# Recognizing a methionine-rich surface with an acidic rim

This site on bacterial D-alanine--poly(phosphoribitol) ligase subunit 2 mixes two kinds of chemistry. Flexible, greasy methionines lie among carboxylates and exposed backbone, so a binder must cover a nonpolar patch without stranding the polar groups around it. Nothing here is measured in a laboratory: every structure and outcome is a computed prediction.

Target sequence: MTIETQLISYFKDTLDADVAAGTPLIEQGIIDSMGVMELITFIEQAFGVEFDMDDMTAEKLGTVTAISRLIISKRGEA

Starting antibody Fv: VH: QLQLQESGPGLVKPSETLTLTCTVSGGSITAGHSFWVWIRQPPGKGLEWIGHIFYTEKTFYNPSLKSRVTVSVDTSKNQFSLKLNSVAATDTALYYCARIRGEHGGEESVIWGQGTLVTVSS VL: QSALTQPASVSGSPGQSITISCTGTSSDDVLILEVSWYQQHPGKAPELMIYKVTNRPSGVSDRFSGSKSGNTASLTISGLQAEDEADYYCSSLVLGIGIVFGGGTKLTVL

Predicted structure:
Amino acid sequence: MTIETQLISYFKDTLDADVAAGTPLIEQGIIDSMGVMELITFIEQAFGVEFDMDDMTAEKLGTVTAISRLIISKRGEA
Amino acid sequence: QLQLQESGPGLVKPSETLTLTCTVSGGSITAGHSFWVWIRQPPGKGLEWIGHIFYTEKTFYNPSLKSRVTVSVDTSKNQFSLKLNSVAATDTALYYCARIRGEHGGEESVIWGQGTLVTVSS
Amino acid sequence: QSALTQPASVSGSPGQSITISCTGTSSDDVLILEVSWYQQHPGKAPELMIYKVTNRPSGVSDRFSGSKSGNTASLTISGLQAEDEADYYCSSLVLGIGIVFGGGTKLTVL
């Protein structure tokens, strides 16, 4: 299961939101302040990576594709 | 009915460590969808976020304080704490703890403690 | 300095309406999510007036309303009264920065 597929499943399972890889998550109100923090918790547990404040930007968290790219980058640094 | 109460020293010497504790009553510190937050207000100035611990135990800190600050939870005592190292006169402030639940909290989306004044002086 | 900019002061006469703005610092990475507004009288803790941009807690007068357009949130107080004289803060989770408070706006009722 790809990282993007797992993330799309997360939004469906947790928020009952049908998103595509390019859906603007913040602009469309799919995730809010609490949702961002819960998403980060899921990602850290599911993919074994660690997020910091520098990762919390619209560019890095704004779409499933962007989030997947960030996860891949962090796993490569491990 | 959730209430927060700060406790700790009112006076701390420069270069020492400030430790404050927030006691939570009328609810559980392990409740979901909650940020457990420390905020301060220097005399005559605005509000400044210090840091928080999310209910999943993930912590985030104000970048200007990150090197000196730790926030922690003691679930057995239903408390969370602030540790601020190497204090200076500029750390003199009214310190508040708060719980933030955002969209889930409704009219209880933010609950503040009473605040405790901490003075840093020789 | 603050990622949320408020005017330092605003004033109005009893019965008028006033608006206090709260604008995110211009940056592609700085977005205002949910905005809360707090009222603070001297010597007292801040009190929540508006949460989630537009919602009033029980007990807060319907003279207080909130709105947001783009990266600017607004608190509007209609039917201004002497008791409304206080400091007002906006707050939000600002992506890239964290939980941020605006610098505060002192409202004077003339």

Binder residues are marked HC (heavy chain) or LC (light chain), and unmarked residues belong to the target. Numbering runs sequentially along each chain, following no antibody scheme.

## Round 1: HC Y55T

HC Tyr55, in CDR-H2, only grazes Glu38. Introducing threonine leaves predicted affinity about the same, and the starting design stands. HC Thr55 finds no steady partner and a few packing contacts lapse elsewhere, apparently at little cost.

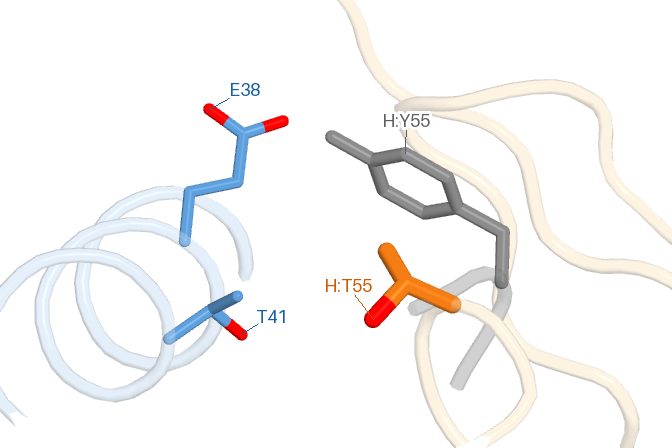
HC Y55T near Glu38 and Thr41, with the old side chain gray, the new one orange and target residues blue. These views use one predicted model apiece and draw its polar contacts as dashes; some don't hold up in repeat predictions, and the text doesn't count them.

## Round 2: LC L33R

LC Leu33, in CDR-L1, rests against Ser33. The arginine variant is a keeper, predicted to bind better. LC Arg33 lies against Glu27, while HC Pro63 and LC Ile97 gain contact with Met53. A long, positive side chain probably suits this acidic edge, although no salt bridge appears.

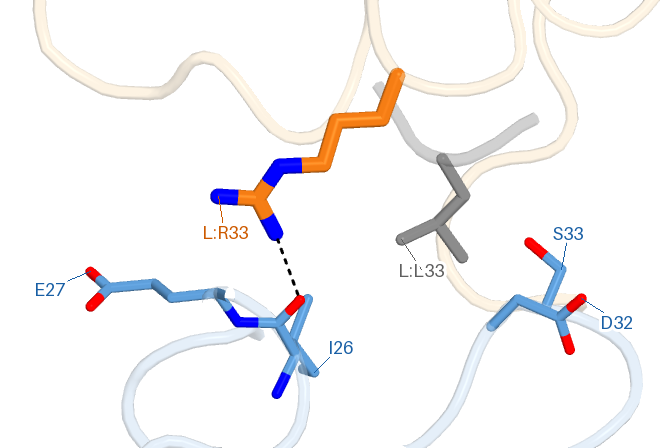
LC L33R with Ile26, Glu27, Asp32 and Ser33.

## Round 3: HC F54M and LC L95F

HC Phe54, in CDR-H2, covers Met34, Met37 and Glu38. LC Leu95, in CDR-L3, touches Ile26 and Thr57, and its backbone hydrogen-bonds to Ser33. As modelled, the variant looks neither better nor worse than the best design so far, and is set aside.

The pose shifts: HC Met54 lets go of Met34, while LC Phe95 adds Met56 and Ala58. These hydrophobic gains and losses may cancel.

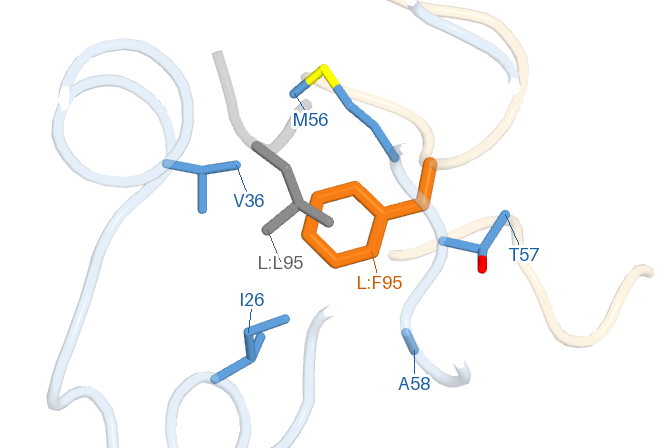
LC L95F with Ile26, Val36, Met56, Thr57 and Ala58, the old binder overlaid on the new pose.

## Round 4: HC H33M and LC R33H

HC His33, in CDR-H1, touches Met34 and hydrogen-bonds to Glu38, while LC Arg33 meets Glu27. Introducing both swaps lowers predicted affinity. HC Met33 touches the same partners without the hydrogen bond, and LC His33 has no steady contact. Either loss at the acidic rim could be responsible.

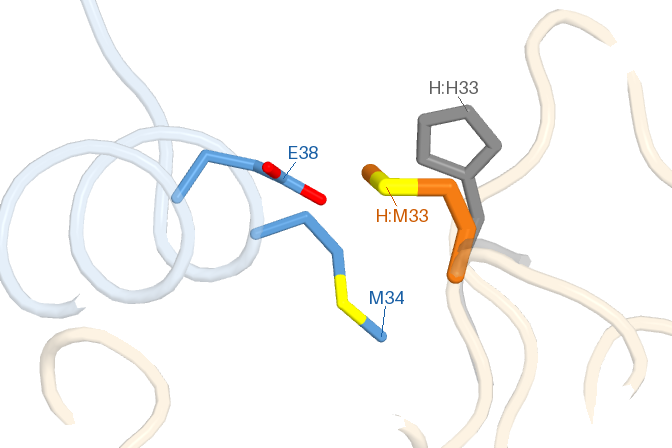
HC H33M with Met34 and Glu38.

## Round 5: HC F60I and LC E34N

HC Phe60, in CDR-H2, sits among Met37, Asp52, Met53 and Met56. LC Glu34, in CDR-L1, hydrogen-bonds to the side chain and backbone of Ser33, close to the like-charged Asp32. This variant is dropped, with far worse predicted binding.

The complex cannot be placed reliably, so its contacts are unknown. Removing a ring from the methionine cluster, disturbing the serine bonds, or both may explain the fall.

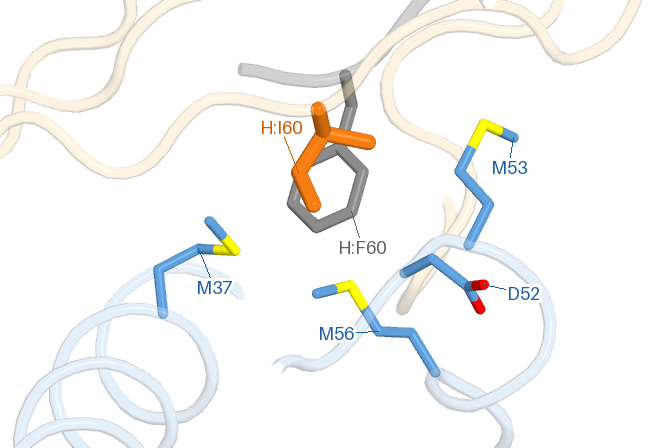
HC F60I with Met37, Asp52, Met53 and Met56.

## Round 6: HC G32R and LC I97T

HC Gly32, in CDR-H1, has no steady partner, and LC Ile97, in CDR-L3, lies against Met53 and Met56. In prediction the variant looks like a better binder than the best design so far, and both swaps are kept.

HC Arg32 only brushes Glu38, and LC Thr97 only brushes Met53. Elsewhere, HC His104 gains contact with Leu15, Ile31 and the Ile30 backbone. The benefit may therefore be indirect, and neither swap can claim it alone.

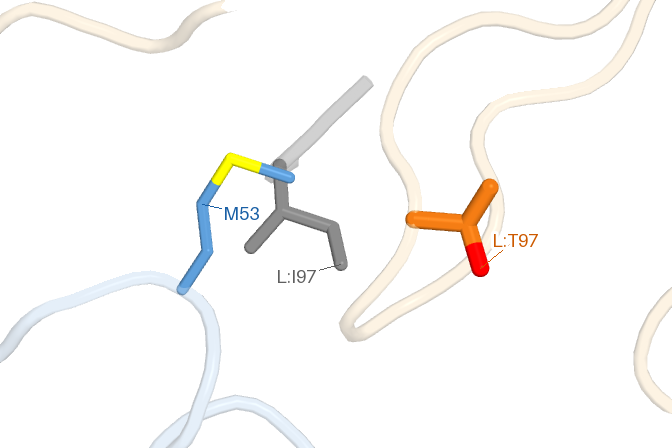
LC I97T with Met53, the old binder overlaid on the new pose.

## Round 7: HC F35I and LC G96E

HC Phe35, in CDR-H1, spans Met34 and Met37, while LC Gly96, in CDR-L3, bonds backbone to backbone with Met56. Introducing the pair reduces computed affinity.

HC Ile35 keeps only Met34. LC Glu96 trades the Met56 bond for contact with Thr57 and a hydrogen bond to the Ala58 backbone. Poorer methionine cover or the loss of glycine's flexibility may outweigh these additions.

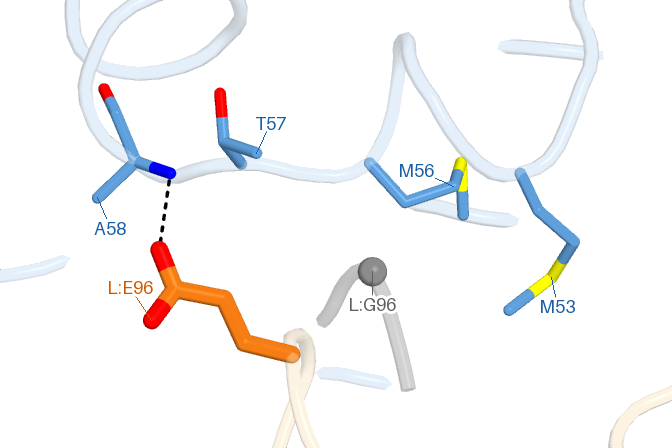
LC G96E with Met53, Met56, Thr57 and Ala58.

## Round 8: HC F54T and HC G102M

HC Phe54 now leans on Met37, and HC Gly102, in CDR-H3, skims Met34. The variant is one to drop, expected to bind worse.

HC Thr54 hardly reaches Met37. HC Met102 settles against Met34, but HC His104 releases Ile30 and Ile31. Threonine may be too small for a place that tolerates methionine, or the added bulk may disturb CDR-H3.

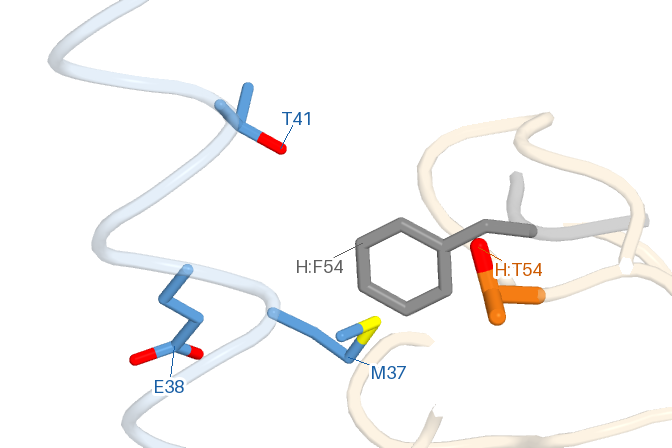
HC F54T with Met37, Glu38 and Thr41.

## Round 9: HC K58R and LC L95I

HC Lys58, in CDR-H2, touches Ile40, forms a salt bridge with Glu44 and hydrogen-bonds to the Phe51 backbone. LC Leu95 contacts Val36 and Thr57. The modelled variant looks like a weaker binder than the best design so far.

HC Arg58 preserves the polar links but loses Ile40, and LC Ile95 exchanges Val36 for Met56. Since charge and hydrophobicity are conserved, shape is the likelier cause.

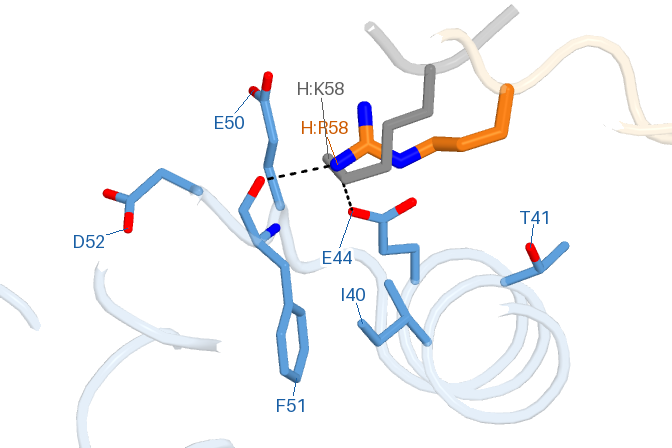
HC K58R with Ile40, Glu44, Phe51 and their neighbours.

## Round 10: HC E103Y and LC K52N

HC Glu103, in CDR-H3, grazes Met34, while LC Lys52, in CDR-L2, forms a salt bridge with Asp32. Introducing these swaps lowers predicted affinity. HC Tyr103 scarcely meets Asp32, and LC Asn52 has no steady partner. The missing salt bridge is a plausible cause, though it is not tested alone.

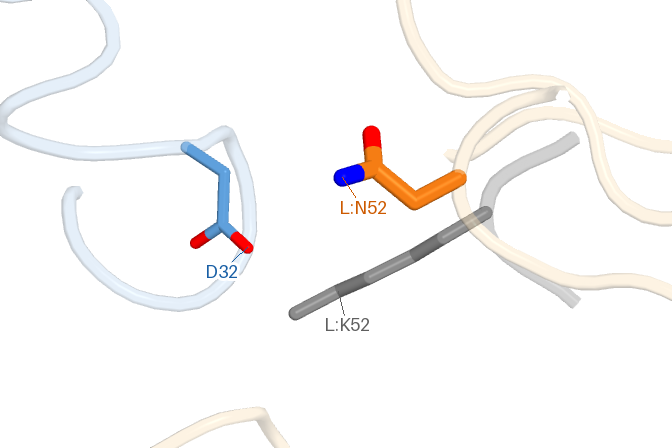
LC K52N with Asp32.

## Round 11: HC T56I

HC Thr56, in CDR-H2, rests on Thr41. The isoleucine variant is dropped, as it is predicted to bind worse. HC Ile56 makes no lasting contact, and neighbouring HC Tyr55 loses the packing and hydrogen bond it has by now formed with Glu38. The small, polar threonine probably helps seat this loop.

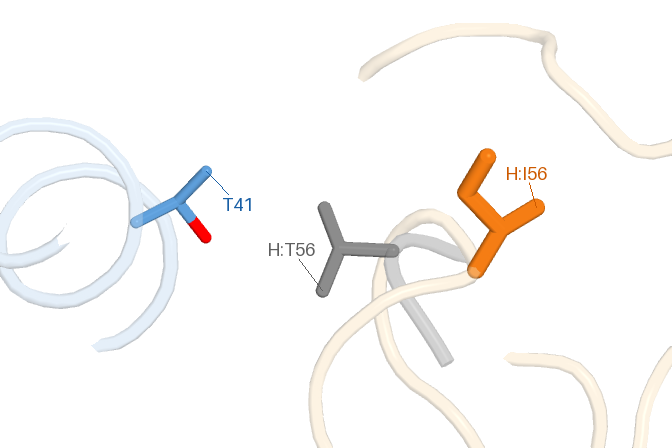
HC T56I with Thr41.

## Round 12: HC H104K and LC E34N

HC His104, in CDR-H3, nestles against Leu15, Ile31 and Asp32, with hydrogen bonds to Ile30 and Asp32. LC Glu34 touches Asp32 and bonds to Ser33. In prediction the variant looks like a far worse binder than the best design so far.

HC Lys104 merely brushes Thr14, and LC Asn34 retains only Asp32. Both swaps make the binder less negative, but that apparently cannot replace well-fitted hydrogen bonds, even beside an aspartate.

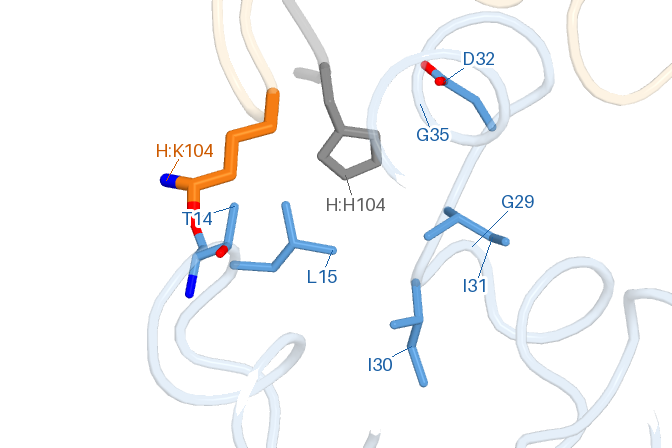
HC H104K with Thr14, Leu15, Ile30, Ile31, Asp32 and nearby glycines.

## Round 13: HC E108L and LC G98H

HC Glu108, in CDR-H3, has no steady target contact, and LC Gly98, in CDR-L3, just reaches Met53. Introducing the pair raises predicted affinity, and both swaps are carried forward.

LC His98 and HC Pro63 now press against Met53, while LC Leu95 gains Ile26 and a backbone bond to Ser33. Fuller enclosure of Met53 may help. HC Leu108 stays clear of the target, but removing a negative charge could also contribute.

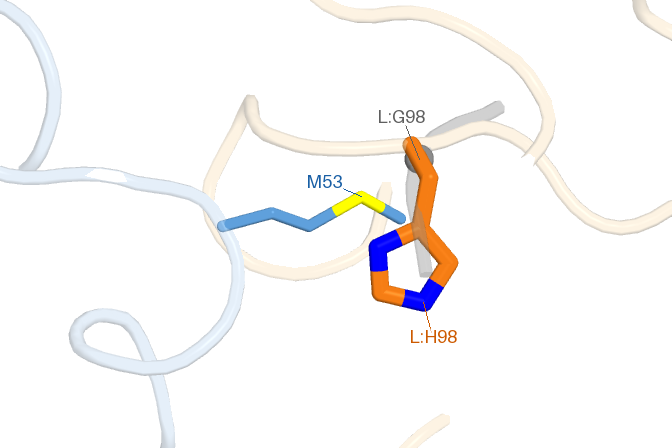
LC G98H with Met53.

## Round 14: HC H104Y and LC H98F

HC His104 holds Leu15 and the stretch from Ile30 to Asp32, while LC His98 covers Met53. The variant brings no predicted gain or loss, so the histidines stay.

HC Tyr104 keeps Leu15 and Asp32 and hydrogen-bonds to the Gly29 and Ile30 backbone. LC Phe98 still covers Met53. Other rings seem able to do similar work at both positions.

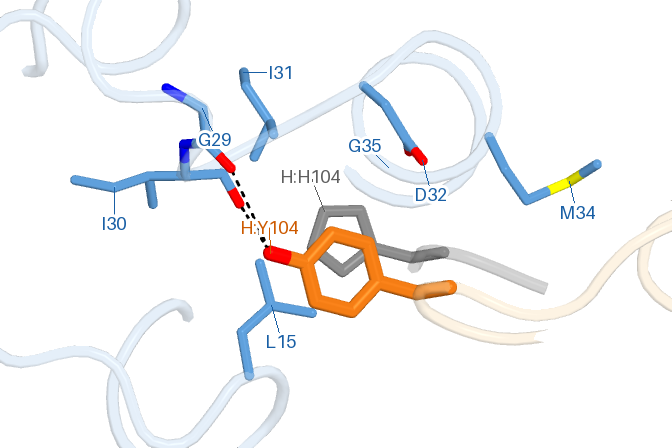
HC H104Y with Leu15, Gly29, Ile30, Asp32 and their neighbours.

## Round 15: HC Y61F and LC V94N

HC Tyr61, in CDR-H2, lightly touches Met53, as LC Val94, in CDR-L3, does Ser33. The computed variant looks no stronger or weaker than the best design so far, and is not adopted. Both new residues remain marginal, which may explain the tolerance, although LC Leu93 and LC Gly96 lose backbone bonds to Ser33.

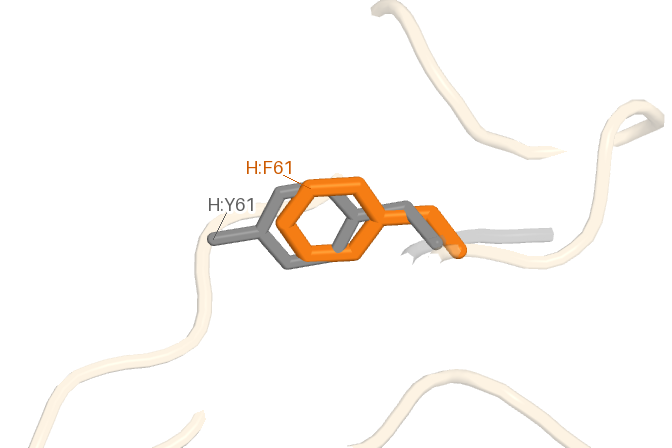
HC Y61F, with no target residue close enough to be drawn.

## Round 16: HC G102N and LC E34Y

HC Gly102 skims Met34, while LC Glu34 lies against Asp32 and hydrogen-bonds to Ser33. Introducing these swaps weakens predicted binding.

HC Asn102 contacts Met34, LC Tyr34 loses Ser33, and HC His104 releases Leu15, Ile30 and Ile31. The echo of round 8 suggests that a side chain at HC position 102 unsettles the loop, though the lost serine bonds could matter as much.

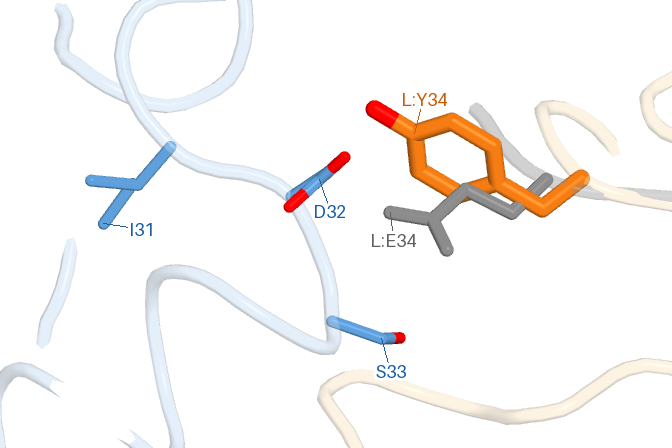
LC E34Y with Ile31, Asp32 and Ser33.

## The final design

The best design overall comes from round 13 and carries HC G32R, HC E108L, LC L33R, LC I97T and LC G98H. It is predicted to bind far better than the start, with moderate confidence in the modelled interface.

Final sequence: VH: QLQLQESGPGLVKPSETLTLTCTVSGGSITARHSFWVWIRQPPGKGLEWIGHIFYTEKTFYNPSLKSRVTVSVDTSKNQFSLKLNSVAATDTALYYCARIRGEHGGELSVIWGQGTLVTVSS VL: QSALTQPASVSGSPGQSITISCTGTSSDDVLIREVSWYQQHPGKAPELMIYKVTNRPSGVSDRFSGSKSGNTASLTISGLQAEDEADYYCSSLVLGTHIVFGGGTKLTVL

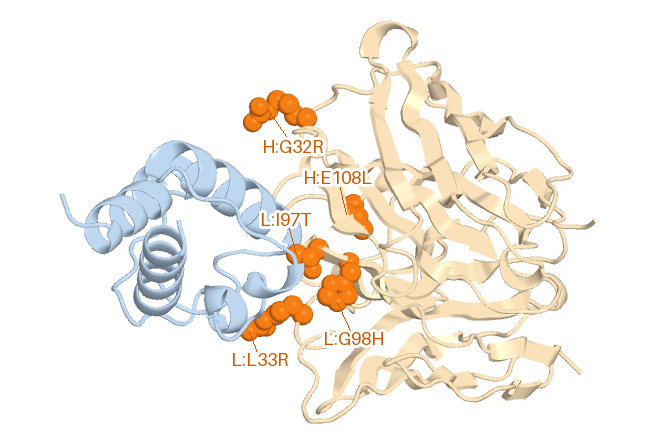
The whole final complex, with the target pale blue, the binder pale orange and side chains that differ from the start as orange spheres.

## What this target wants

The predictions favor broad side chains over the methionines: HC Phe35 and HC Phe54 on Met34 and Met37, HC Phe60 among Met37, Met53 and Met56, and a ring at LC position 98 against Met53.

Around the rim they favor well-placed polar groups: LC Arg33 at Glu27, LC Lys52 at Asp32, HC Lys58 at Glu44, and HC His33 and HC Tyr55 at Glu38. LC Glu34 holds Ser33 despite the nearby acid, and histidine or tyrosine at HC position 104 combines packing with bonds to the target backbone.

They disfavor small replacements for the central phenylalanines, substitutes for LC Glu34 or HC Gly102, isoleucine at HC position 56, and positive charge bought at the expense of fit. Most of these preferences come from paired swaps, so each position's share remains an inference.